The target is an HTH domain-containing protein from Bacillaceae: MKKLTAYNADVQKYMQRNRLSTQKKYEIMDTMRKRVDDTNQSFESLFPSQSKRKGVMDHIVYMLSGNGICKISAETLASKADCSVRTVTDTVRALKQTGEILVAGLADGKNKYVFVLKTHPNFTIIMKEVFYLDT

The starting design is a 94-residue minibinder: RRRRRRRRRRRRRRENGDGSGFADMVDEDASPEEEEDFFYDIIVILSVVFPGLQPNNPSFYSDESMALYREYLLRNGMPPEVVERFIRFLRRRQ

Computed backbone of the complex, before any changes:
């Protein structure tokens, strides 16, 4: 079992009119913090303030602030957060373990992550249209 | 000729929005770590499909819930042996 995958064309439909918002990013972050801290996990321990890991997570959440799905390579995330690719992969694993973000790959393209925000209103339609799951 | 491989990919890509979703994502050579990563995504999906069942609630791990997960995953193309490994994974998380 390797990972969930999506076709680039299906993801790209959701990149149209993808209006990213810093205000929505902060709302998502606040919700994630509360939900993570309400489990056996600690948001601050997973994503320490002033850390490169927090920076990677911040950019991912920003990209999800529009339509709730995005695609981006580990190399691009590392560049955006001024960190190593290993820091990116560690951050992605931490995000996956929170249960707040679904992490898939592209079936037919570059080696990119596909992220989907669990709490986004589009999550269910994305599961149906991008991942072909009965919802 | 390479047509057989292309037809297999086309079948996997066919617009069947109800039953083939997980079939193309299964890799028999996956390490235990890769499979565990995949199972975390399955938990996310199940918690949305069955919104009354959340991982921080004991009911998520009940036998009744496991039957729901099994049926859902099989219906969406997950191989039975992977489904049973997922159920075992969930029981360990209790």
């Amino acid at each position: 079992m390797k990972k969930l995958t999506a076709y680039n064309a299906d993801v790209q439909k959701y990149m149209q009119r993808n209006r990213l918002s810093t205000q929505k990013k902060y709302e998502i972050m606040d919700t994630m913090r509360k939900r993570v801290d309400d489990t056996n996990q600690s948001f601050e321990s997973l994503f320490p303030s002033q850390s490169k890991r927090k920076g990677v997570m911040d950019h991912i959440v920003y990209m999800l602030s529009g339509n709730g799905i995005c695609k981006i390579s580990a190399e691009t995330l590392a560049s955006k957060a001024d960190c190593s690719v290993r820091t990116v992969t560690d951050t992605v694993r931490a995000l996956k373990q929170t249960g707040e973000i679904l992490v898939a790959g592209l079936a037919d393209g570059k080696n990119k992550y596909v992220f989907v925000l669990k709490t986004h209103p589009n999550f269910t339609i994305i599961m149906k249209e991008v991942f072909y799951l009965d919802t | 000729r390479r047509r057989r491989r292309r037809r297999r990919r086309r079948r996997r890509r066919r617009e069947n929005g109800d039953g083939s979703g997980f079939a193309d994502m299964v890799d028999e050579d996956a390490s235990p770590e890769e499979e565990e990563d995949f199972f975390y995504d399955i938990i996310v999906i199940l918690s949305v499909v069955f919104p009354g069942l959340q991982p921080n609630n004991p009911s998520f791990y009940s036998d009744e819930s496991m039957a729901l997960y099994r049926e859902y995953l099989l219906r969406n193309g997950m191989p039975p042996e992977v489904v049973e490994r997922f159920i075992r994974f969930l029981r360990r998380r209790q």

The site combines the target's N-terminal loop around Leu4, its stretch from Arg93 to Val103, and residues from Lys118 to the C-terminal tail. The binder lays its second helix across this surface, flanked by a loop and its third helix. All structures and binding effects here are computed rather than measured, and may be mistaken.

Phe22, in the binder's loop, rests against target Leu4 and Leu133. What verdict would you give p.Phe22Trp? Unfavourable; predicted binding goes down. Trp22 keeps Leu133 but loses Leu4, and binder Ile45 and Asn76 lose contacts with the target's tail. The larger ring probably fits less well between the leucines.

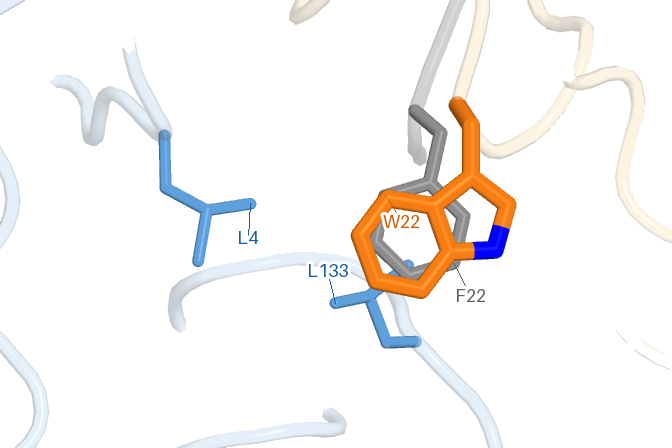
Binder p.Phe22Trp beside target Leu4 and Leu133, with the old side chain gray, the new one orange and target residues blue. Dashes in these pictures mark polar contacts in a single prediction; some don't hold up in repeat predictions, and the text doesn't count them.

Binder Arg12 has no lasting contact, Ala30 grazes target Lys2, and Ile45, on the second helix, nestles among target Leu4, Leu102, Met127 and Leu133. Would p.Arg12His+p.Ala30Tyr+p.Ile45Ala tighten or loosen the grip? Loosen it greatly, by prediction. The binder can no longer be placed reliably. Losing isoleucine's hydrophobic bulk is a plausible cause, but the substitutions cannot be judged separately.

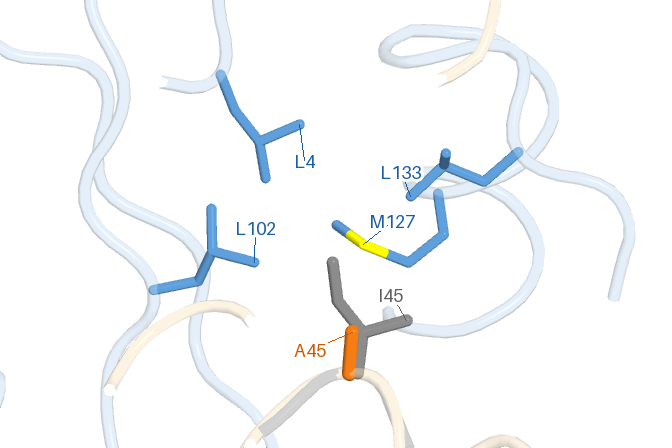
Binder p.Ile45Ala among target Leu4, Leu102, Met127 and Leu133.

Return to binder Phe22, against target Leu4 and Leu133. True or false: p.Phe22Glu would outperform the running best, still the starting design? False, it is predicted to underperform. Glu22 finds no stable partner, the binder shifts, and its Met25 and Phe38 leave Leu4. A charge seems ill suited to this greasy patch.

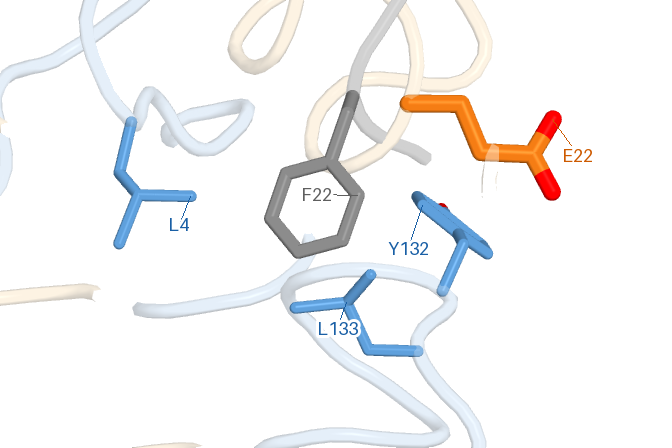
Binder p.Phe22Glu with target Leu4, Tyr132 and Leu133.

Arg13, on the binder's first helix, makes no consistent contact. Can you tell me whether p.Arg13Gln affects binding? It doesn't appear to in the prediction. Gln13 only brushes target Tyr132, presumably too lightly to matter.

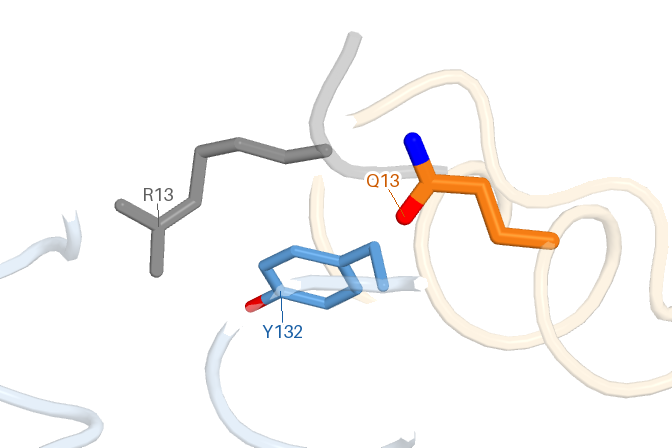
Binder p.Arg13Gln near target Tyr132, with the old binder laid onto the new pose.

Ser47, on the binder's second helix, hydrogen-bonds to target Lys118. Is p.Ser47Val worth making? Probably not; binding is predicted to fall steeply. Val47 hardly reaches the lysine, and packing is lost between binder Tyr40 and target Lys96, and between binder Asp41 and target Leu102. The missing hydroxyl is the likely cause.

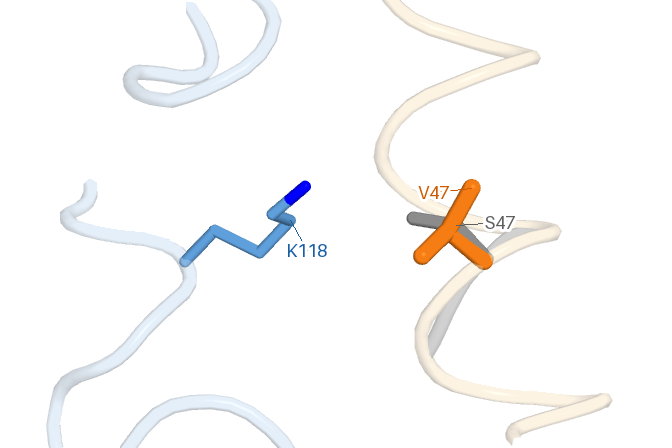
Binder p.Ser47Val beside target Lys118.

Arg75, on the binder's third helix, forms a salt bridge with target Asp134. Is p.Arg75Tyr a gain-of-affinity substitution? No, computed affinity is about unchanged. Tyr75 hydrogen-bonds to Asp134 and leans against it, which may make up for the lost charge pair.

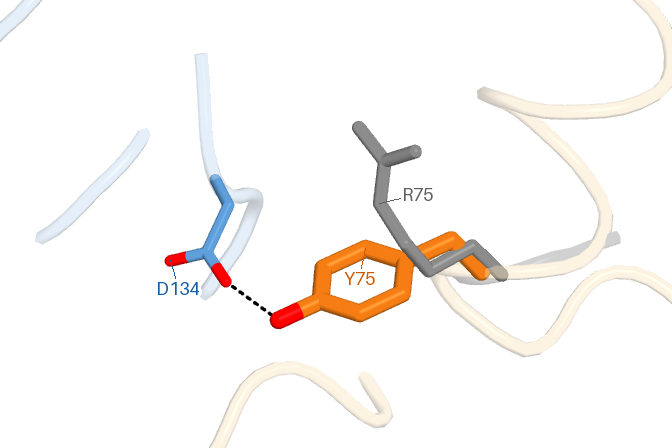
Binder p.Arg75Tyr beside target Asp134.

Gly17, in the binder's loop, just reaches target Tyr132. What is your verdict on p.Gly17Met? Neutral; predicted binding is essentially flat. Met17 settles on no target residue, so the added side chain apparently goes unused.

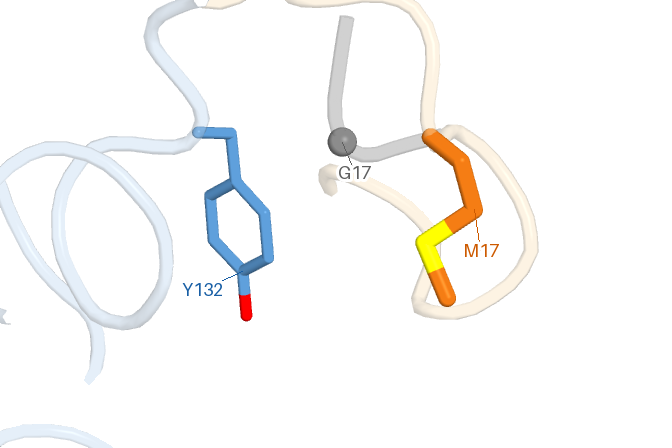
Binder p.Gly17Met with target Tyr132.

Further along that loop, Val26 skims target Met1. Would p.Val26Phe tighten or loosen the grip? Neither, the prediction suggests. Phe26 does lie against Met1, but covering a chain end that may be mobile seems to earn little.

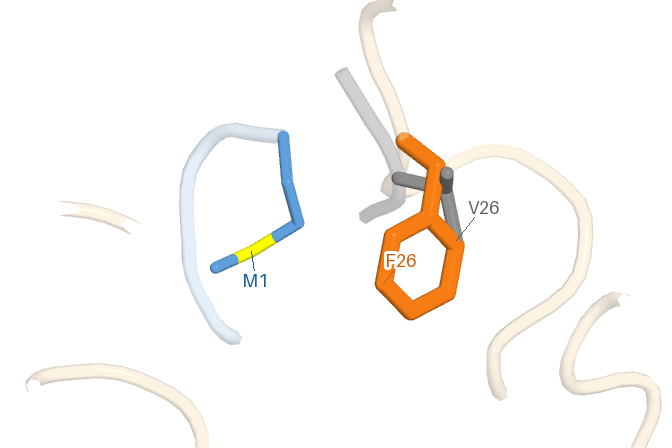
Binder p.Val26Phe beside target Met1.

Consider binder Phe22 again, with its target partners Leu4 and Leu133. True or false: p.Phe22Gln would beat the running best? False, it is expected to bind less well. Gln22 holds no lasting contact, and the binder moves. Since this neutral amide falls short as glutamate does, the likelier problem for both is lost hydrophobic packing.

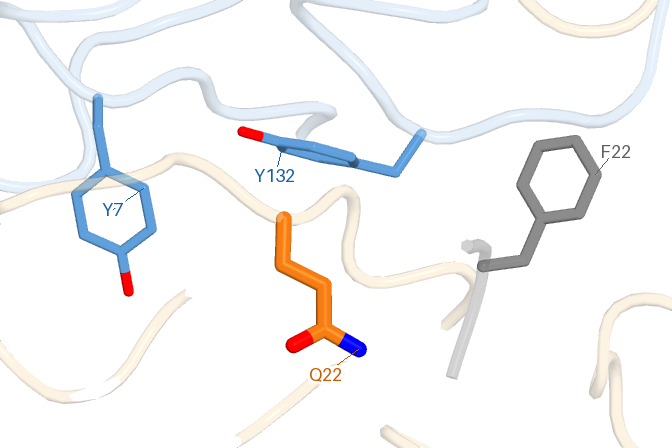
Binder p.Phe22Gln with target Tyr7 and Tyr132, the old binder overlaid on the new pose.

Binder Arg13 and Glu35 have no regular partners. Asp41, on the second helix, touches target Leu4 and Leu102, forms a salt bridge with Lys96 and hydrogen-bonds to the Val103 backbone. Does p.Arg13Lys+p.Glu35Lys+p.Asp41Lys affect binding? It seems to: predicted binding weakens sharply. No dependable arrangement of the complex emerges. Lys41 may repel target Lys96, though the other substitutions could contribute.

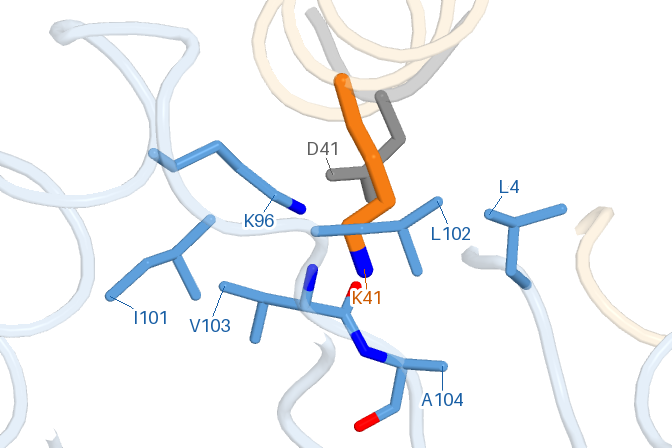
Binder p.Asp41Lys, laid onto the earlier pose, near target Leu4, Lys96, Leu102 and Val103.

Phe38, on the binder's second helix, lies against target Lys3 and Leu4. Would p.Phe38Trp be worth it? Probably not; a drop in binding is predicted. Trp38 retains only Lys3, while binder Asp41 and Ile45 also lose packing. The bulkier ring may disturb how the helix sits.

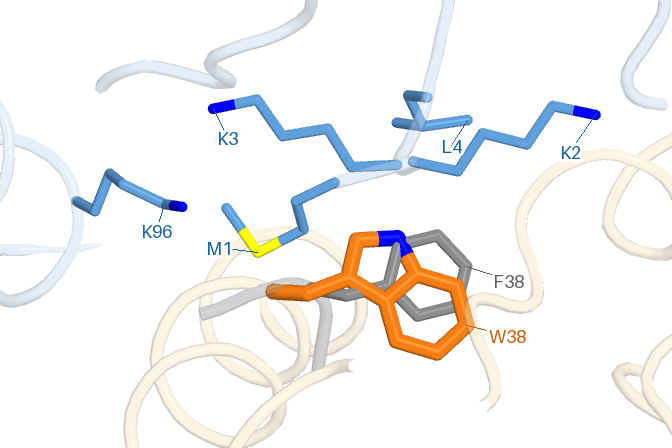
Binder p.Phe38Trp with target Met1 through Leu4 and Lys96.

Binder Val26, as before, lightly touches target Met1. Does p.Val26Thr bring a gain in affinity? Yes, predicted affinity improves, and this design becomes the running best. Thr26 grazes target Met1, Lys2, Lys3 and Thr5. Binder Asp27 trades its packing on Met1 for a salt bridge with Lys2, while binder Met25 leaves target Leu4. A small polar residue may let the loop settle more favourably along the target's N-terminus.

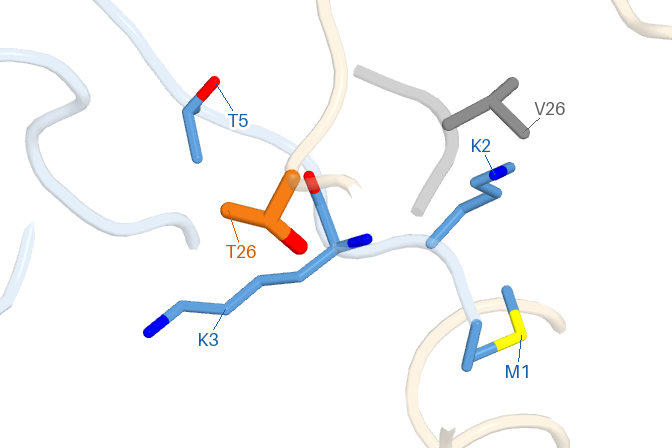
Binder p.Val26Thr with target Met1, Lys2, Lys3 and Thr5, the old binder overlaid on the new pose.

With Thr26 carried forward, binder Ile45 contacts target Leu102, Met127 and Leu133. How would you judge p.Ile45Leu? Unfavourable; modelled binding goes down. Leu45 loses Leu102, and binder Phe38 loses target Leu4. Leucine and isoleucine are the same size, so the pocket apparently cares where the side chain branches.

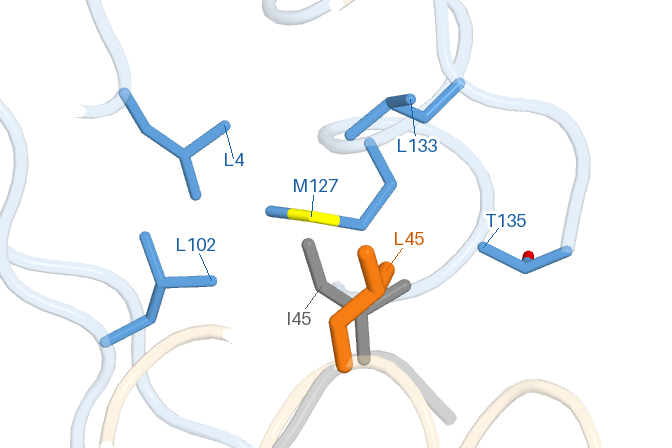
Binder p.Ile45Leu among target Leu4, Leu102, Met127 and Leu133.

In the binder's loop, Gly19 brushes target Tyr132 and Ala30 now rests on target Met1. On the second helix, Val44 meets target Gly99, Lys118 and Phe123. Would p.Gly19Phe+p.Ala30Ile+p.Val44Ser make the grip tighter or looser? Far looser, as computed. No trustworthy pose is left to inspect. Serine may leave valine's nonpolar seat unfilled, or the loop may need glycine's flexibility; this design cannot tell us which substitution matters.

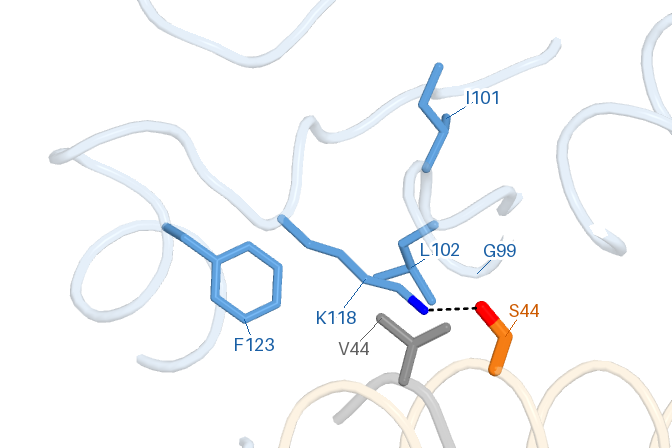
Binder p.Val44Ser near target Gly99, Lys118 and Phe123.

Binder Asp41 still pairs with target Lys96, bonds to the Val103 backbone and touches Leu4 and Leu102. True or false: p.Asp41Met would outperform the running best? False, it is predicted to fall far behind. Met41 keeps both leucines but neither polar interaction, and the binder shifts. Binder Asp37 picks up a salt bridge to Lys96, apparently a poor replacement for the carboxylate at position 41.

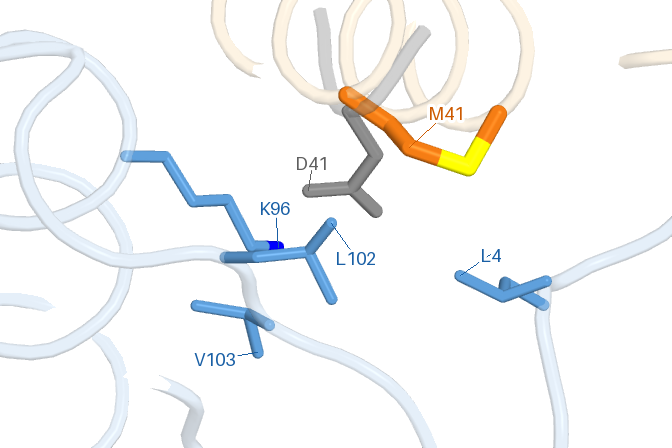
Binder p.Asp41Met with target Leu4, Lys96, Leu102 and Val103.

Take the same Asp41, linked to target Lys96 and Val103. Can you say whether p.Asp41Trp changes binding? It seems to: computed binding is much weaker. In an altered pose, Trp41 spreads over target Leu4, Leu102, Met127, Phe131 and Leu133, while the binder's loop loses contacts. Even broad hydrophobic packing seems unable to replace aspartate's well-placed polar bonds.

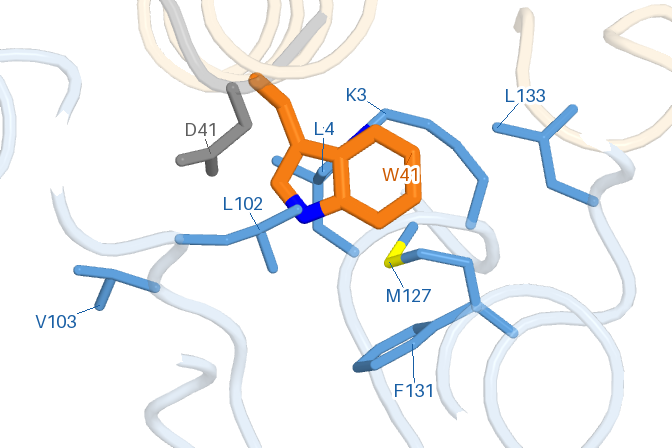
Binder p.Asp41Trp among target Leu4, Leu102, Met127, Phe131 and Leu133.

Recall binder Ser47 and its hydrogen bond to target Lys118. Is p.Ser47Leu worth a try? Probably not; a large loss of binding is expected. Leu47 only glances off the lysine, and binder Phe22 and Ile45 lose some packing. As with valine, the likely trouble is a larger side chain that cannot make the hydrogen bond.

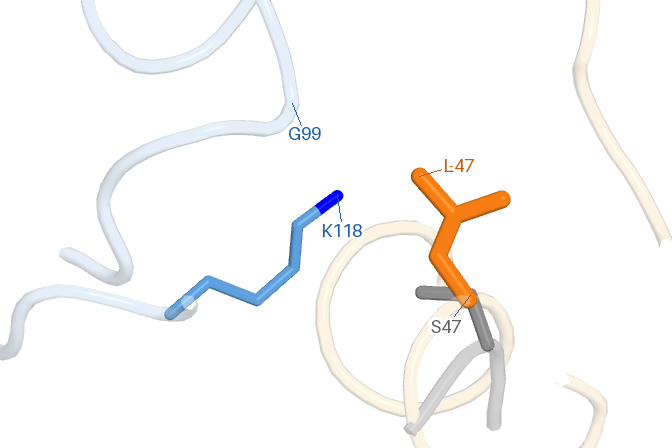
Binder p.Ser47Leu beside target Gly99 and Lys118.

Binder Arg3, near the start of the chain, has no settled contact, Met25 now leans on target Lys2, and Phe38 covers target Met1 through Leu4. Does p.Arg3Phe+p.Met25Leu+p.Phe38Leu gain affinity? Yes, modelled affinity improves, and all three join Thr26 in the running best. Phe3 remains unengaged, while both new leucines contact target Lys3. Binder Asp18 reaches target Tyr7 and Thr26 hydrogen-bonds to the target's Met1 backbone, although binder Asp27 loses its salt bridge. The leucines may accommodate the target's N-terminus better, but no single substitution can take the credit.

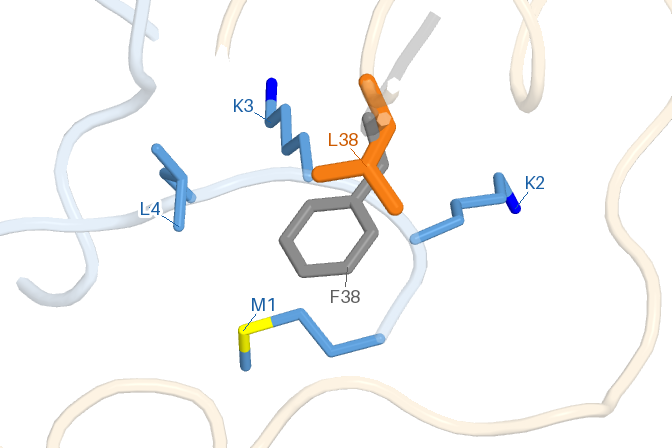
Binder p.Phe38Leu beside target Met1, Lys2, Lys3 and Leu4.

Tyr40, on the binder's second helix, lies over target Lys96 and Gln97. What verdict does p.Tyr40Leu deserve? Favourable; predicted binding goes up, and the substitution is kept. Leu40 stays against Lys96. Binder Glu36 now hydrogen-bonds to Gln97, and binder Glu33 and Leu38 meet target Arg93 and Leu4, respectively. Removing the ring plausibly lets these neighbours approach while preserving contact with lysine's hydrocarbon stem.

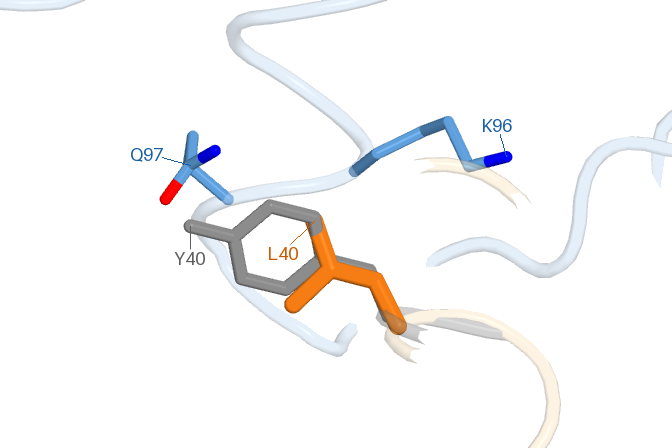
Binder p.Tyr40Leu beside target Lys96 and Gln97.

The best design overall, predicted to bind far better than the start, carries p.Arg3Phe+p.Met25Leu+p.Val26Thr+p.Phe38Leu+p.Tyr40Leu: RRFRRRRRRRRRRRENGDGSGFADLTDEDASPEEEEDLFLDIIVILSVVFPGLQPNNPSFYSDESMALYREYLLRNGMPPEVVERFIRFLRRRQ

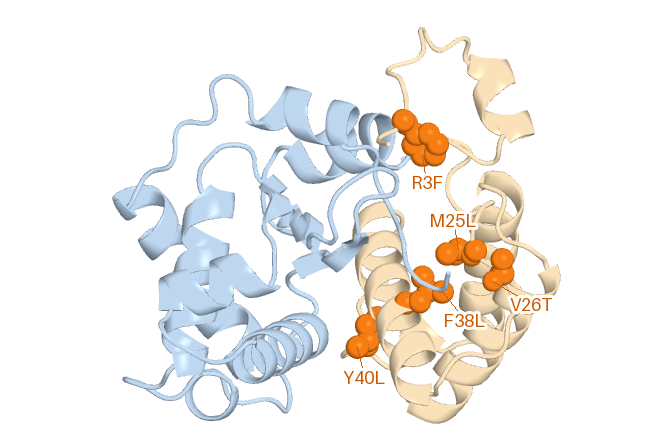
The whole final complex, with the target pale blue, the binder pale orange and side chains that differ from the start as orange spheres.

So what does this target want from a binder? The predictions favour a second helix that combines polar anchors with closely fitted hydrophobic residues. Binder Asp41 supplies a carboxylate for target Lys96 and the Val103 backbone, and binder Ser47 a small hydrogen-bonding group for target Lys118. Binder Ile45 fits the target's Leu102, Met127 and Leu133 pocket, while Phe22, from the loop, spans target Leu4 and Leu133. Binder Val44 and Val48 cover target Lys118 and Phe123, though neither is tested alone.

At the edges, the predictions favour a small polar threonine at binder position 26 and leucine at 40, with leucines at 25 and 38 supported only as part of a combination. Position 75 tolerates either arginine or tyrosine opposite target Asp134. The changes they argue against are hydrophobic replacements at 41 or 47, polar ones at 22, tryptophan at 22 or 38, and altered branching at 45.